# Mutating a helical minibinder against the protease Prp

The target was Prp, a ribosomal processing cysteine protease from an unclassified member of the Bacillota. Its site was a largely helical surface, rich in small and aliphatic residues, with a few polar groups among them.

Target sequence: MITLRVWRDAGANVVRYRLNGHSPSGEAGNNVVCAAVSALAIATANGLEAVVGATVTAKSGPGCLDCEVVWPTRADAGADASSEGIRLRAQAVLDTMLLGMQSISQEHPHDLKVIDEWNAGK

Starting binder, 64 residues: MFSGLSAAELFALGYGLIFALRTGDRELAEQAVRVYDLFMDPEASEEEVQEAYRRFARLYRERQ

Predicted structure:
């Protein structure tokens, strides 16, 4: 079971995601789902940094990827079009990843679980 | 930390894998997993990764 956990801010914007889970030893079929989920998660981290220009903190280890988008802290006080553009493009990239992850979870519910803490119980 | 494939290439790989899962396309899935495994291998050269990706991209394009 692979778990994707998503954290949102007060505006429901995704600000962090964490991918956890190893394929159990000897489950060959999970390699394809694991590769799909991992490729989307890594593509998103790379795209946020290289394409959007967002500052990304990404940590990886055995069966774990944790990605946080770090926003400029001074943007609210003197917000310019560049900071707002970065935020909007970052959300588009993150939403694109989530569409793919939801598609995988719908077709393979025993292989991928998506946990969205902000919307849980509301 | 994540090099050898561009963000666009990684998205194509991920969505190619989704397509292969939905259609049961074993050849496409196996090549896509090979690309991913090489990309994650610290000993693989960028050239090895790119060659594997180009083969995946050809297979995927042929199925469109």
């Amino acid at each position: 079971m692979i778990t994707l956990r998503v954290w949102r801010d007060a505006g429901a914007n995704v600000v962090r995601y964490r991918l956890n889970g190893h394929s159990p030893s000897g489950e060959a079929g999970n390699n394809v789902v694991c590769a799909a989920v991992s490729a989307l998660a890594i593509a998103t981290a790379n795209g946020l940094e290289a394409v959007v220009g967002a500052t990304v903190t990404a940590k990886s280890g055995p069966g774990c990827l944790d990605c946080e988008v770090v926003w400029p802290t001074r943007a609210d006080a003197g917000a310019d079009a560049s900071s707002e553009g970065i935020r909007l493009r970052a959300q588009a990239v993150l939403d694109t990843m989530l569409l793919g992850m939801q598609s995988i979870s719908q077709e393979h519910p025993h292989d991928l679980k998506v946990i969205d803490e902000w919307n849980a119980g509301k | 930390m994540f090099s050898g494939l561009s963000a666009a290439e990684l998205f194509a790989l991920g969505y190619g894998l989704i397509f292969a899962l939905r259609t049961g396309d074993r050849e496409l899935a196996e090549q896509a997993v090979r690309v991913y495994d090489l990309f994650m291998d610290p000993e693989a050269s960028e050239e090895e990764v790119q060659e594997a990706y180009r083969r995946f991209a050809r297979l995927y394009r042929e199925r469109q």

The binder's first helix lay across the target stretch from Val32 to Asn46 and also reached target Thr96, Gly100, Ser103, Ile104 and His108. Its second helix met target Val32, Ala35, Ser38 and Ile42. All structures and binding outcomes here were predicted, not measured. Each round mutated the best design so far, called the reference, and every mutation was in the binder.

## Round 1: Tyr15Trp/Ile18Leu

In the first helix, Tyr15 rested against target Leu40 and Gly100 and hydrogen-bonded to the backbone of Thr96 and Gly100. Ile18 touched target Gly100 and Ile104.

Predicted binding was essentially unchanged, and the starting design remained the reference. Trp15 kept the packing but lost the hydrogen bonds, Leu18 held only Ile104, and binder Phe2 gained target Asn46 and Ser60. The hydrogen bonds therefore seemed dispensable here, although other changes may have compensated.

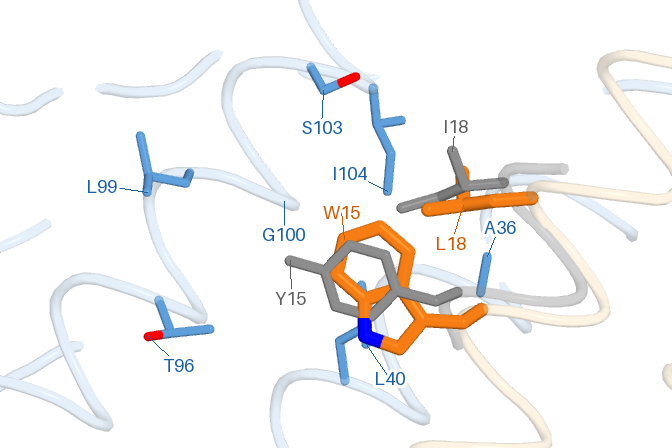
Tyr15Trp/Ile18Leu near target Leu40, Thr96, Gly100 and Ile104, with old side chains gray, new ones orange and target residues blue. The close-ups each come from a single predicted structure, whose polar contacts are dashed; the discussion ignores those that don't recur across predictions.

## Round 2: Ala7Met/Ala29Gly/Tyr36Phe/Arg54Asp

Ala7, early in the first helix, touched target Asn46. In the second, Ala29 met target Val32, while Tyr36 lay against Ala35 and Ser38, hydrogen-bonding to the serine. Arg54, in the third, made no lasting target contact.

The variant ranked far better and became the reference. Met7 reached target Ala43, Gly47, Val51 and Val93. Phe36 gave up the hydrogen bond but added target Ala39 and Ile42, and binder Phe11 gained Thr96 and Met97. Neither Gly29 nor Asp54 engaged the target. More extensive nonpolar packing probably explained the gain, though no single mutation could be credited.

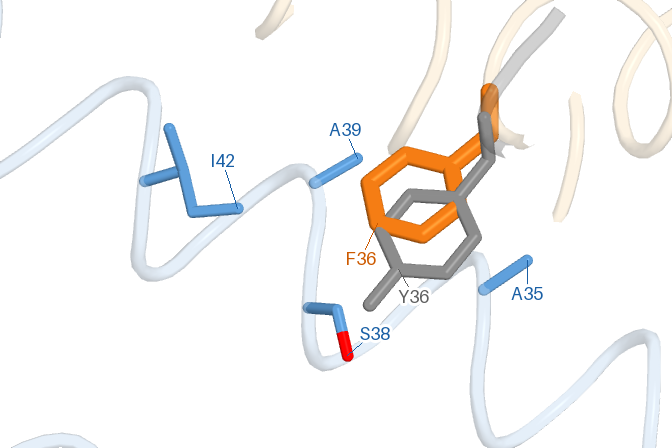
Tyr36Phe beside target Ala35, Ser38, Ala39 and Ile42.

## Round 3: Met1Tyr/Phe11Asp/Tyr15His/Ile18Trp

Met1 had no persistent partner, whereas Phe11 sat among target Leu40, Ala43, Thr44, Val93, Thr96 and Met97. Tyr15 and Ile18 covered the area around target Gly100.

Predicted binding was greatly reduced, and the binder could not be placed reliably. Burying an aspartate in the largely nonpolar surroundings of Phe11 would be costly, which made it a likely contributor.

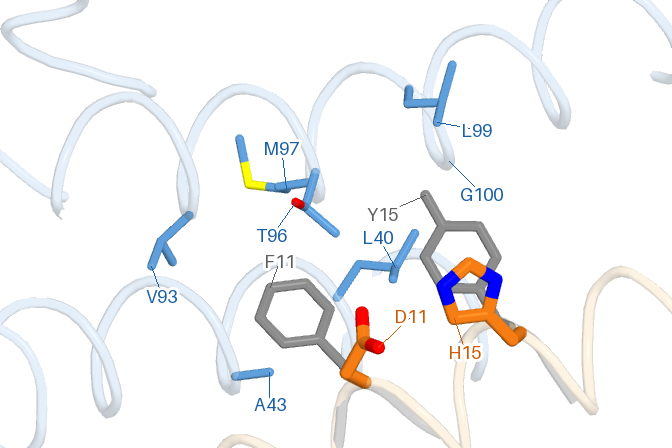
Phe11Asp/Tyr15His overlaid on the reference pose, near target Leu40, Val93, Met97 and Gly100.

## Round 4: Met1Lys/Phe2Ser/Gly14Ile/Tyr15Met

In the N-terminal loop, Met1 was unengaged and Phe2 touched target Asn46. Gly14 grazed target Ala36, Ala39 and Leu40, while Tyr15 contacted Leu40, Thr96 and Gly100.

This was a much poorer predicted binder, without a well-defined binding mode. Glycine may have let the helices approach more closely than a branched isoleucine would allow, but two aromatic side chains were also removed.

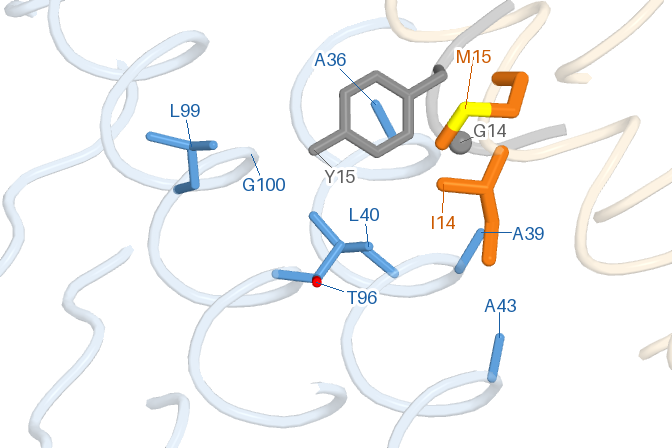
Gly14Ile/Tyr15Met with target Ala36, Ala39, Leu40 and Gly100.

## Round 5: Met7Trp/Gly14Tyr/Leu17Trp/Arg22Tyr

All four positions lay along the first helix. Met7 reached toward target Val51, Gly14 skimmed Ala39 and its neighbours, and Leu17 covered Val32, Ala35 and Ala36. Arg22 hydrogen-bonded to target Ser103 and formed a salt bridge with Glu107.

The design ranked far worse, and its position on the target was uncertain. So many bulky rings probably could not fit between closely apposed helices.

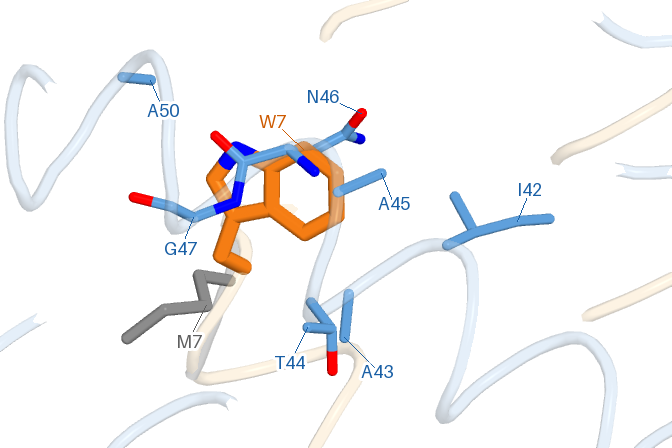
Met7Trp superimposed on the reference pose, near target Ala43, Asn46 and Gly47.

## Round 6: Leu17Gln/Arg22Ile

This pair exchanged polarity at two sites: Leu17, on target Val32, Ala35 and Ala36, and Arg22, partnered with target Ser103 and Glu107.

It was predicted to be strongly deleterious, and no dependable complex emerged. Glutamine would bring an amide onto a nonpolar patch, and isoleucine could not replace arginine's polar interactions. Either might have accounted for the loss.

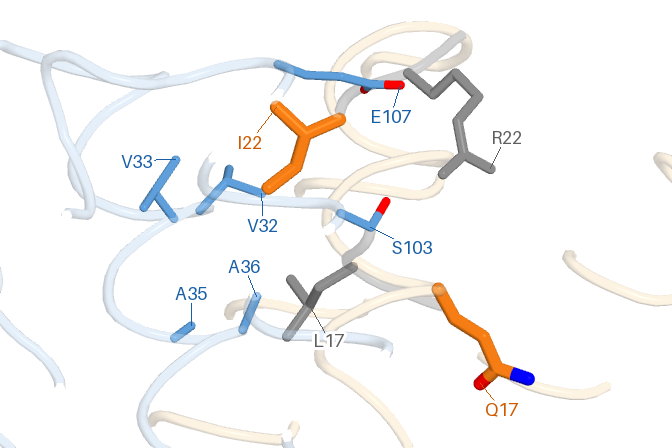
Leu17Gln/Arg22Ile laid onto the reference pose, with target Val32, Ala36, Ser103 and Glu107.

## Round 7: Leu10Phe/Gly14Gln/Leu17Val/Ile18Met

Leu10 touched target Ala43, and Gly14 and Leu17 followed the same target helix toward Val32. Ile18 faced target Gly100 and Ile104.

The variant ranked far lower and lacked a trustworthy orientation. Adding bulk at positions 10 and 14 while shortening 17 may have spoiled the match in shape.

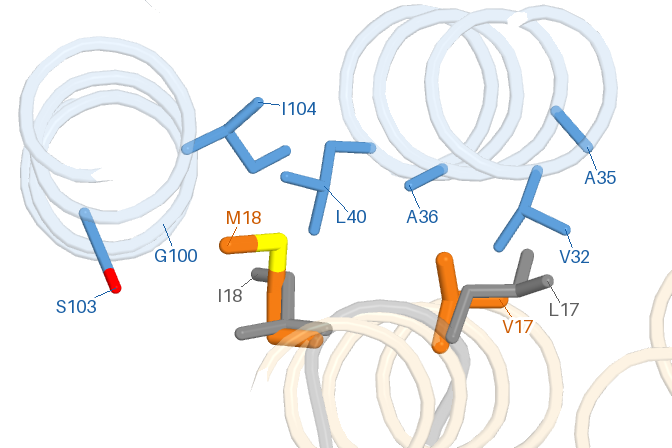
Leu17Val/Ile18Met on the reference pose, beside target Val32, Ala36, Gly100 and Ile104.

## Round 8: Gly14Ala/Leu17Ala

Gly14, in glancing contact with target Ala36, Ala39 and Leu40, gained a methyl group. Leu17, over target Val32, Ala35 and Ala36, was trimmed to one.

Predicted binding was sharply reduced, leaving no reliable contacts to inspect. Since alanine favors helices, crowding at 14 or lost packing at 17 seemed likelier than a disrupted helix.

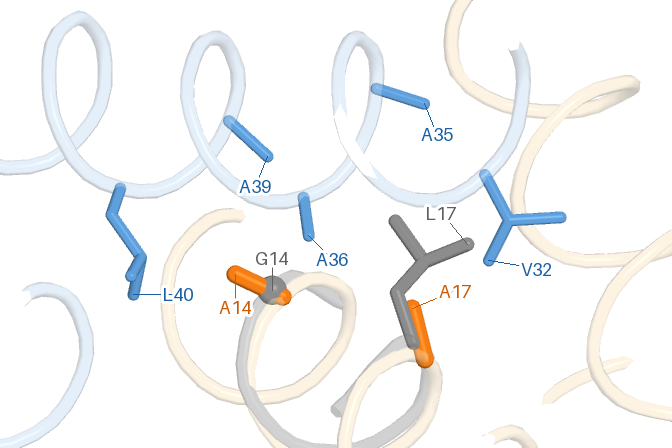
Gly14Ala/Leu17Ala overlaid on the reference pose, with target Val32, Ala36, Ala39 and Leu40.

## Round 9: Leu17Gln/Leu21Tyr

These leucines, a turn apart, shared target Val32, and Leu21 also reached target Val33 and His108.

The result was a far poorer predicted binder whose placement was unresolved. Both designs carrying Gln17 had now fared badly, consistent with a preference for hydrocarbon there, although neither isolated it.

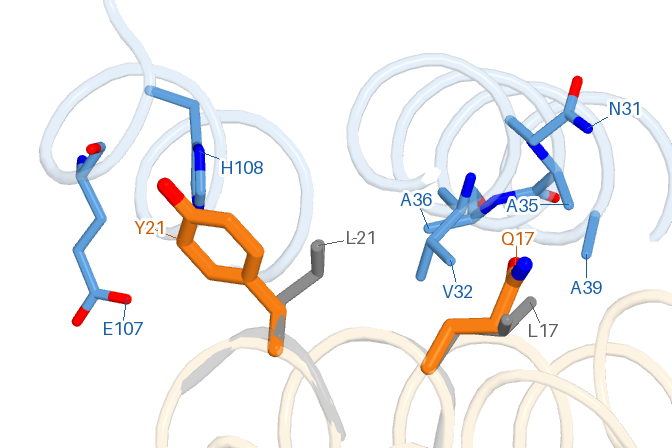
Leu17Gln/Leu21Tyr on the reference pose, near target Val32, Ala35 and His108.

## Round 10: Gln31Leu/Arg55Ala

Gln31 lay in the second helix and Arg55 in the third. Neither had a sustained contact with the target.

The design ranked better and was carried forward as the reference. The new residues did not engage the target either, so contacts did not explain the gain. An effect on the binder's own fold was one possibility.

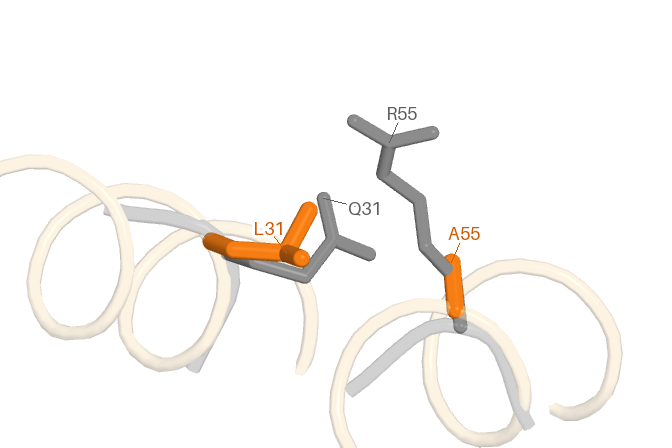
Gln31Leu/Arg55Ala, with no target residue near enough to be drawn.

## Round 11: Met7Ala/Phe11Leu/Phe36Leu/Arg61Ser

Met7 now touched target Gly47 and Val51, Phe11 bridged the target helices bearing Leu40 and Met97, and Phe36 spanned Ala35, Ser38, Ala39 and Ile42. Arg61, in the third helix, had no regular partner.

The set was predicted to be highly deleterious and gave no convincing complex. Shrinking three hydrophobic side chains together probably left the interface underfilled.

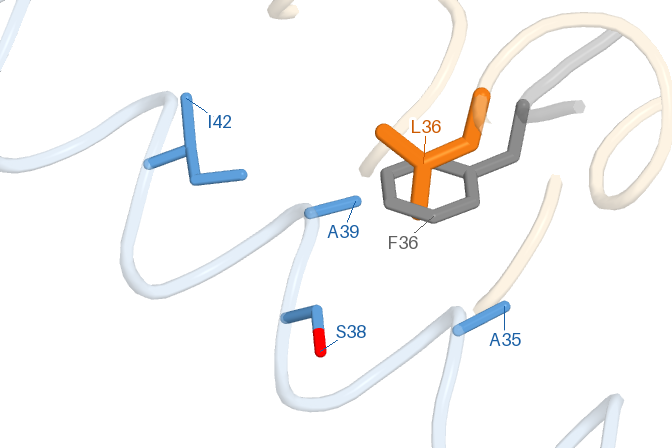
Phe36Leu with target Ala35, Ser38, Ala39 and Ile42.

## Round 12: Phe11Leu/Tyr15Gln/Ile18Ser/Phe39Met

Phe11, Tyr15 and Ile18 formed a ridge facing target Leu40 and the stretch from Val93 to Ile104. Phe39, in the second helix, touched target Ile42.

This variant ranked much worse and could not be positioned with confidence. A smaller, more polar ridge would presumably bury less of the target's nonpolar surface.

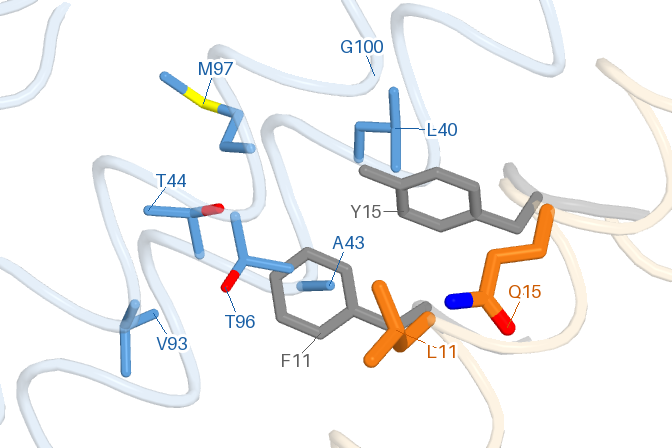
Phe11Leu/Tyr15Gln superimposed on the reference pose, near target Leu40, Val93, Thr96 and Gly100.

## Round 13: Leu21Ile/Phe36Trp

Both mutations preserved the side chain's class. Leu21 contacted target Val32, Val33 and His108, and Phe36 lay over Ala35, Ser38, Ala39 and Ile42.

Predicted binding was greatly reduced. Both new residues kept the same partners, and binder Tyr15 gained packing against target Thr96, but Phe11 lost target Met97 and Met40 lost target Ile42. The larger ring or the altered branching may have shifted the binder enough to loosen contacts elsewhere.

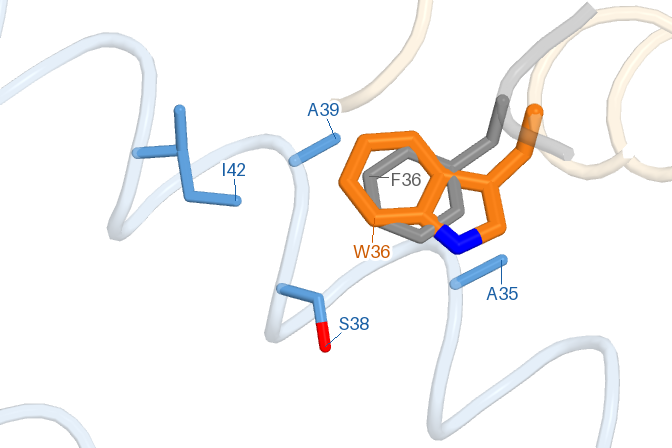
Phe36Trp beside target Ala35, Ser38, Ala39 and Ile42.

## Round 14: Met7Ala/Tyr15Ser

Met7 lay against target Gly47 and Val51. Tyr15 covered target Leu40 and Gly100 and retained its backbone hydrogen bonds.

The pair ranked far lower, with no clear binding geometry. Because Trp15 had been tolerated without those bonds, lost bulk at one or both positions was the more plausible cause.

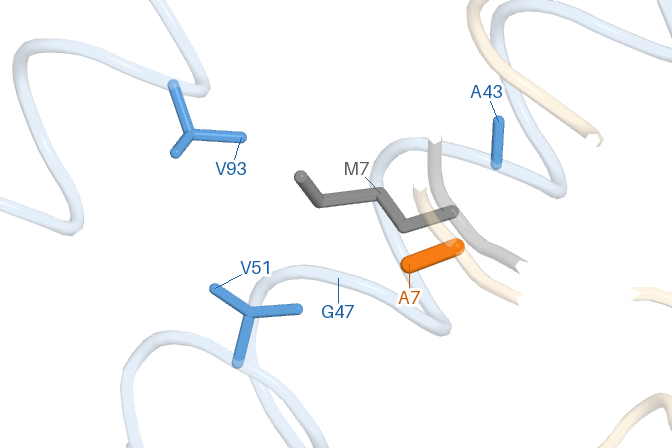
Met7Ala with target Ala43, Gly47, Val51 and Val93.

## Round 15: Phe39Asp/Asp41Ser

Phe39 leaned on target Ile42 near the end of the second helix. Asp41, in the following loop, made no consistent target contact.

Predicted binding improved, and this design became the reference. Neither Asp39 nor Ser41 held onto the target, so the phenylalanine contact was apparently expendable. The contacts offered no reason for the improvement itself.

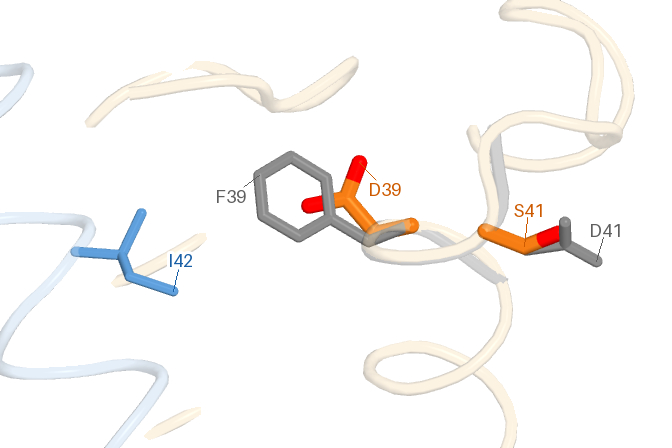
Phe39Asp/Asp41Ser near target Ile42.

## Round 16: Met7Glu/Val33Ser

In this reference, Met7 touched target Gly47, Val51 and Val93. Binder Val33, in the second helix, met target Val32.

The variant was a much poorer predicted binder, with no credible docked structure. A carboxylate among valines would be expensive to desolvate, and serine probably offered less packing at the other end of the site.

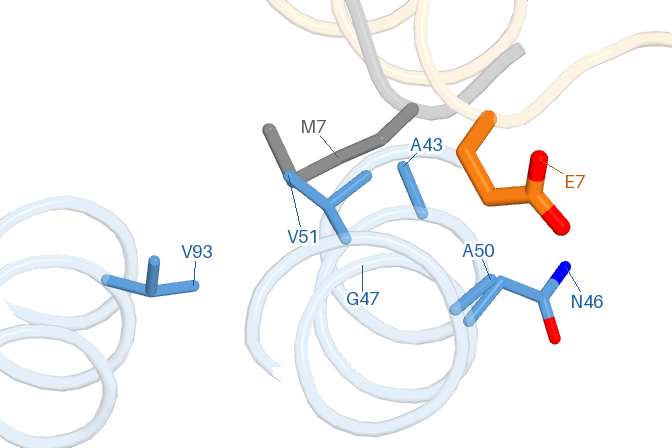
Met7Glu with target Ala43, Gly47, Val51 and Val93.

## Round 17: Tyr15Thr/Leu17Ile/Val33Arg/Phe36Gln

Tyr15 faced target Leu40 and Gly100, binder Leu17 and Val33 converged on target Val32, and Phe36 covered the patch around target Ala39.

Together the mutations were predicted to be strongly deleterious, and the binding mode was indeterminate. Losing two rings while adding charge beside a valine probably eroded the hydrophobic faces of both binder helices.

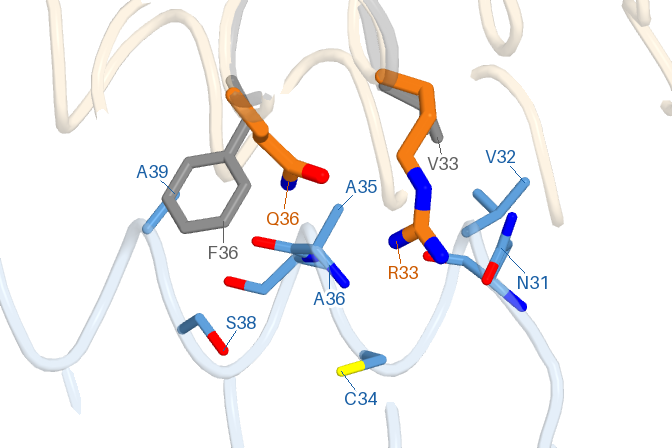
Val33Arg/Phe36Gln laid onto the reference pose, near target Val32, Ala35, Ser38 and Ala39.

## Round 18: Phe11Trp/Gly14Glu/Leu21Ala/Met40Gly

Phe11 was lodged between the target helices, and Gly14 brushed target Ala36, Ala39 and Leu40. Leu21 met target Val32, Val33 and His108, while Met40 touched target Ile42.

The design ranked far worse, and its predicted arrangement was too uncertain to interpret. Crowding and buried charge at the centre, or lost packing at the edges, could each have contributed.

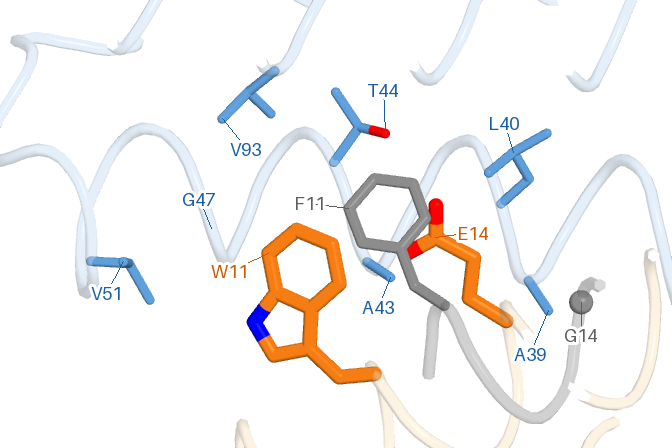
Phe11Trp/Gly14Glu with target Ala39, Leu40, Ala43 and Val93.

## The resulting design

The best design was that of round 15, a far better predicted binder than the start, with a confidently modelled interface. It carried Ala7Met/Ala29Gly/Gln31Leu/Tyr36Phe/Phe39Asp/Asp41Ser/Arg54Asp/Arg55Ala. In its model, binder Met1 also rested against target Asn46, Ser60 and Leu65, making a backbone hydrogen bond to Asn46.

Final sequence: MFSGLSMAELFALGYGLIFALRTGDRELGELAVRVFDLDMSPEASEEEVQEAYDAFARLYRERQ

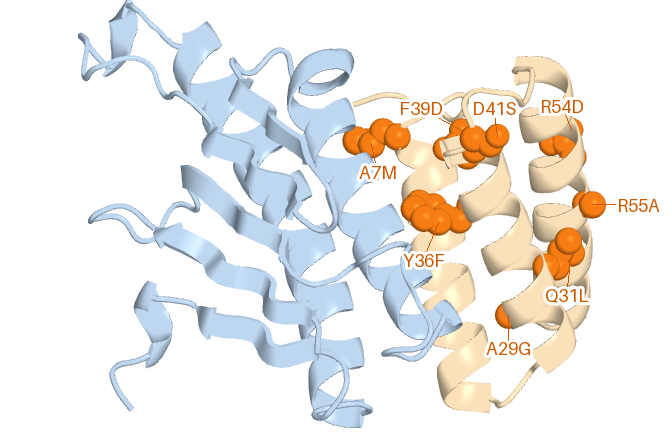
The whole final complex, with the target pale blue, the binder pale orange and side chains that differ from the start as orange spheres.

## What Prp wanted from a binder

The predictions favored a closely fitted hydrophobic face, although mutations always came in groups, so preferences at single positions remained inferences. The first helix carried most of the interface: a flexible Met7 near target Val51 and Val93, Phe11 between the target helices, and a large aromatic at 15 and an aliphatic residue at 18 toward target Gly100 and Ile104. Glycine at 14 appeared to allow close approach, leucines at 17 and 21 covered target Val32, and Arg22 supplied a polar contact to target Ser103.

On the second helix, the favored arrangement put phenylalanine at 36 over target Ala39, flanked by nonpolar binder Val33 and Met40. Position 39 did not need a ring, and positions outside the interface left room for change. The combinations to avoid, by these predictions, were those that put charged or polar groups on the buried face, shortened its main hydrophobic side chains, added a side chain at 14, or placed tryptophan at 7, 11, 17, 18 or 36.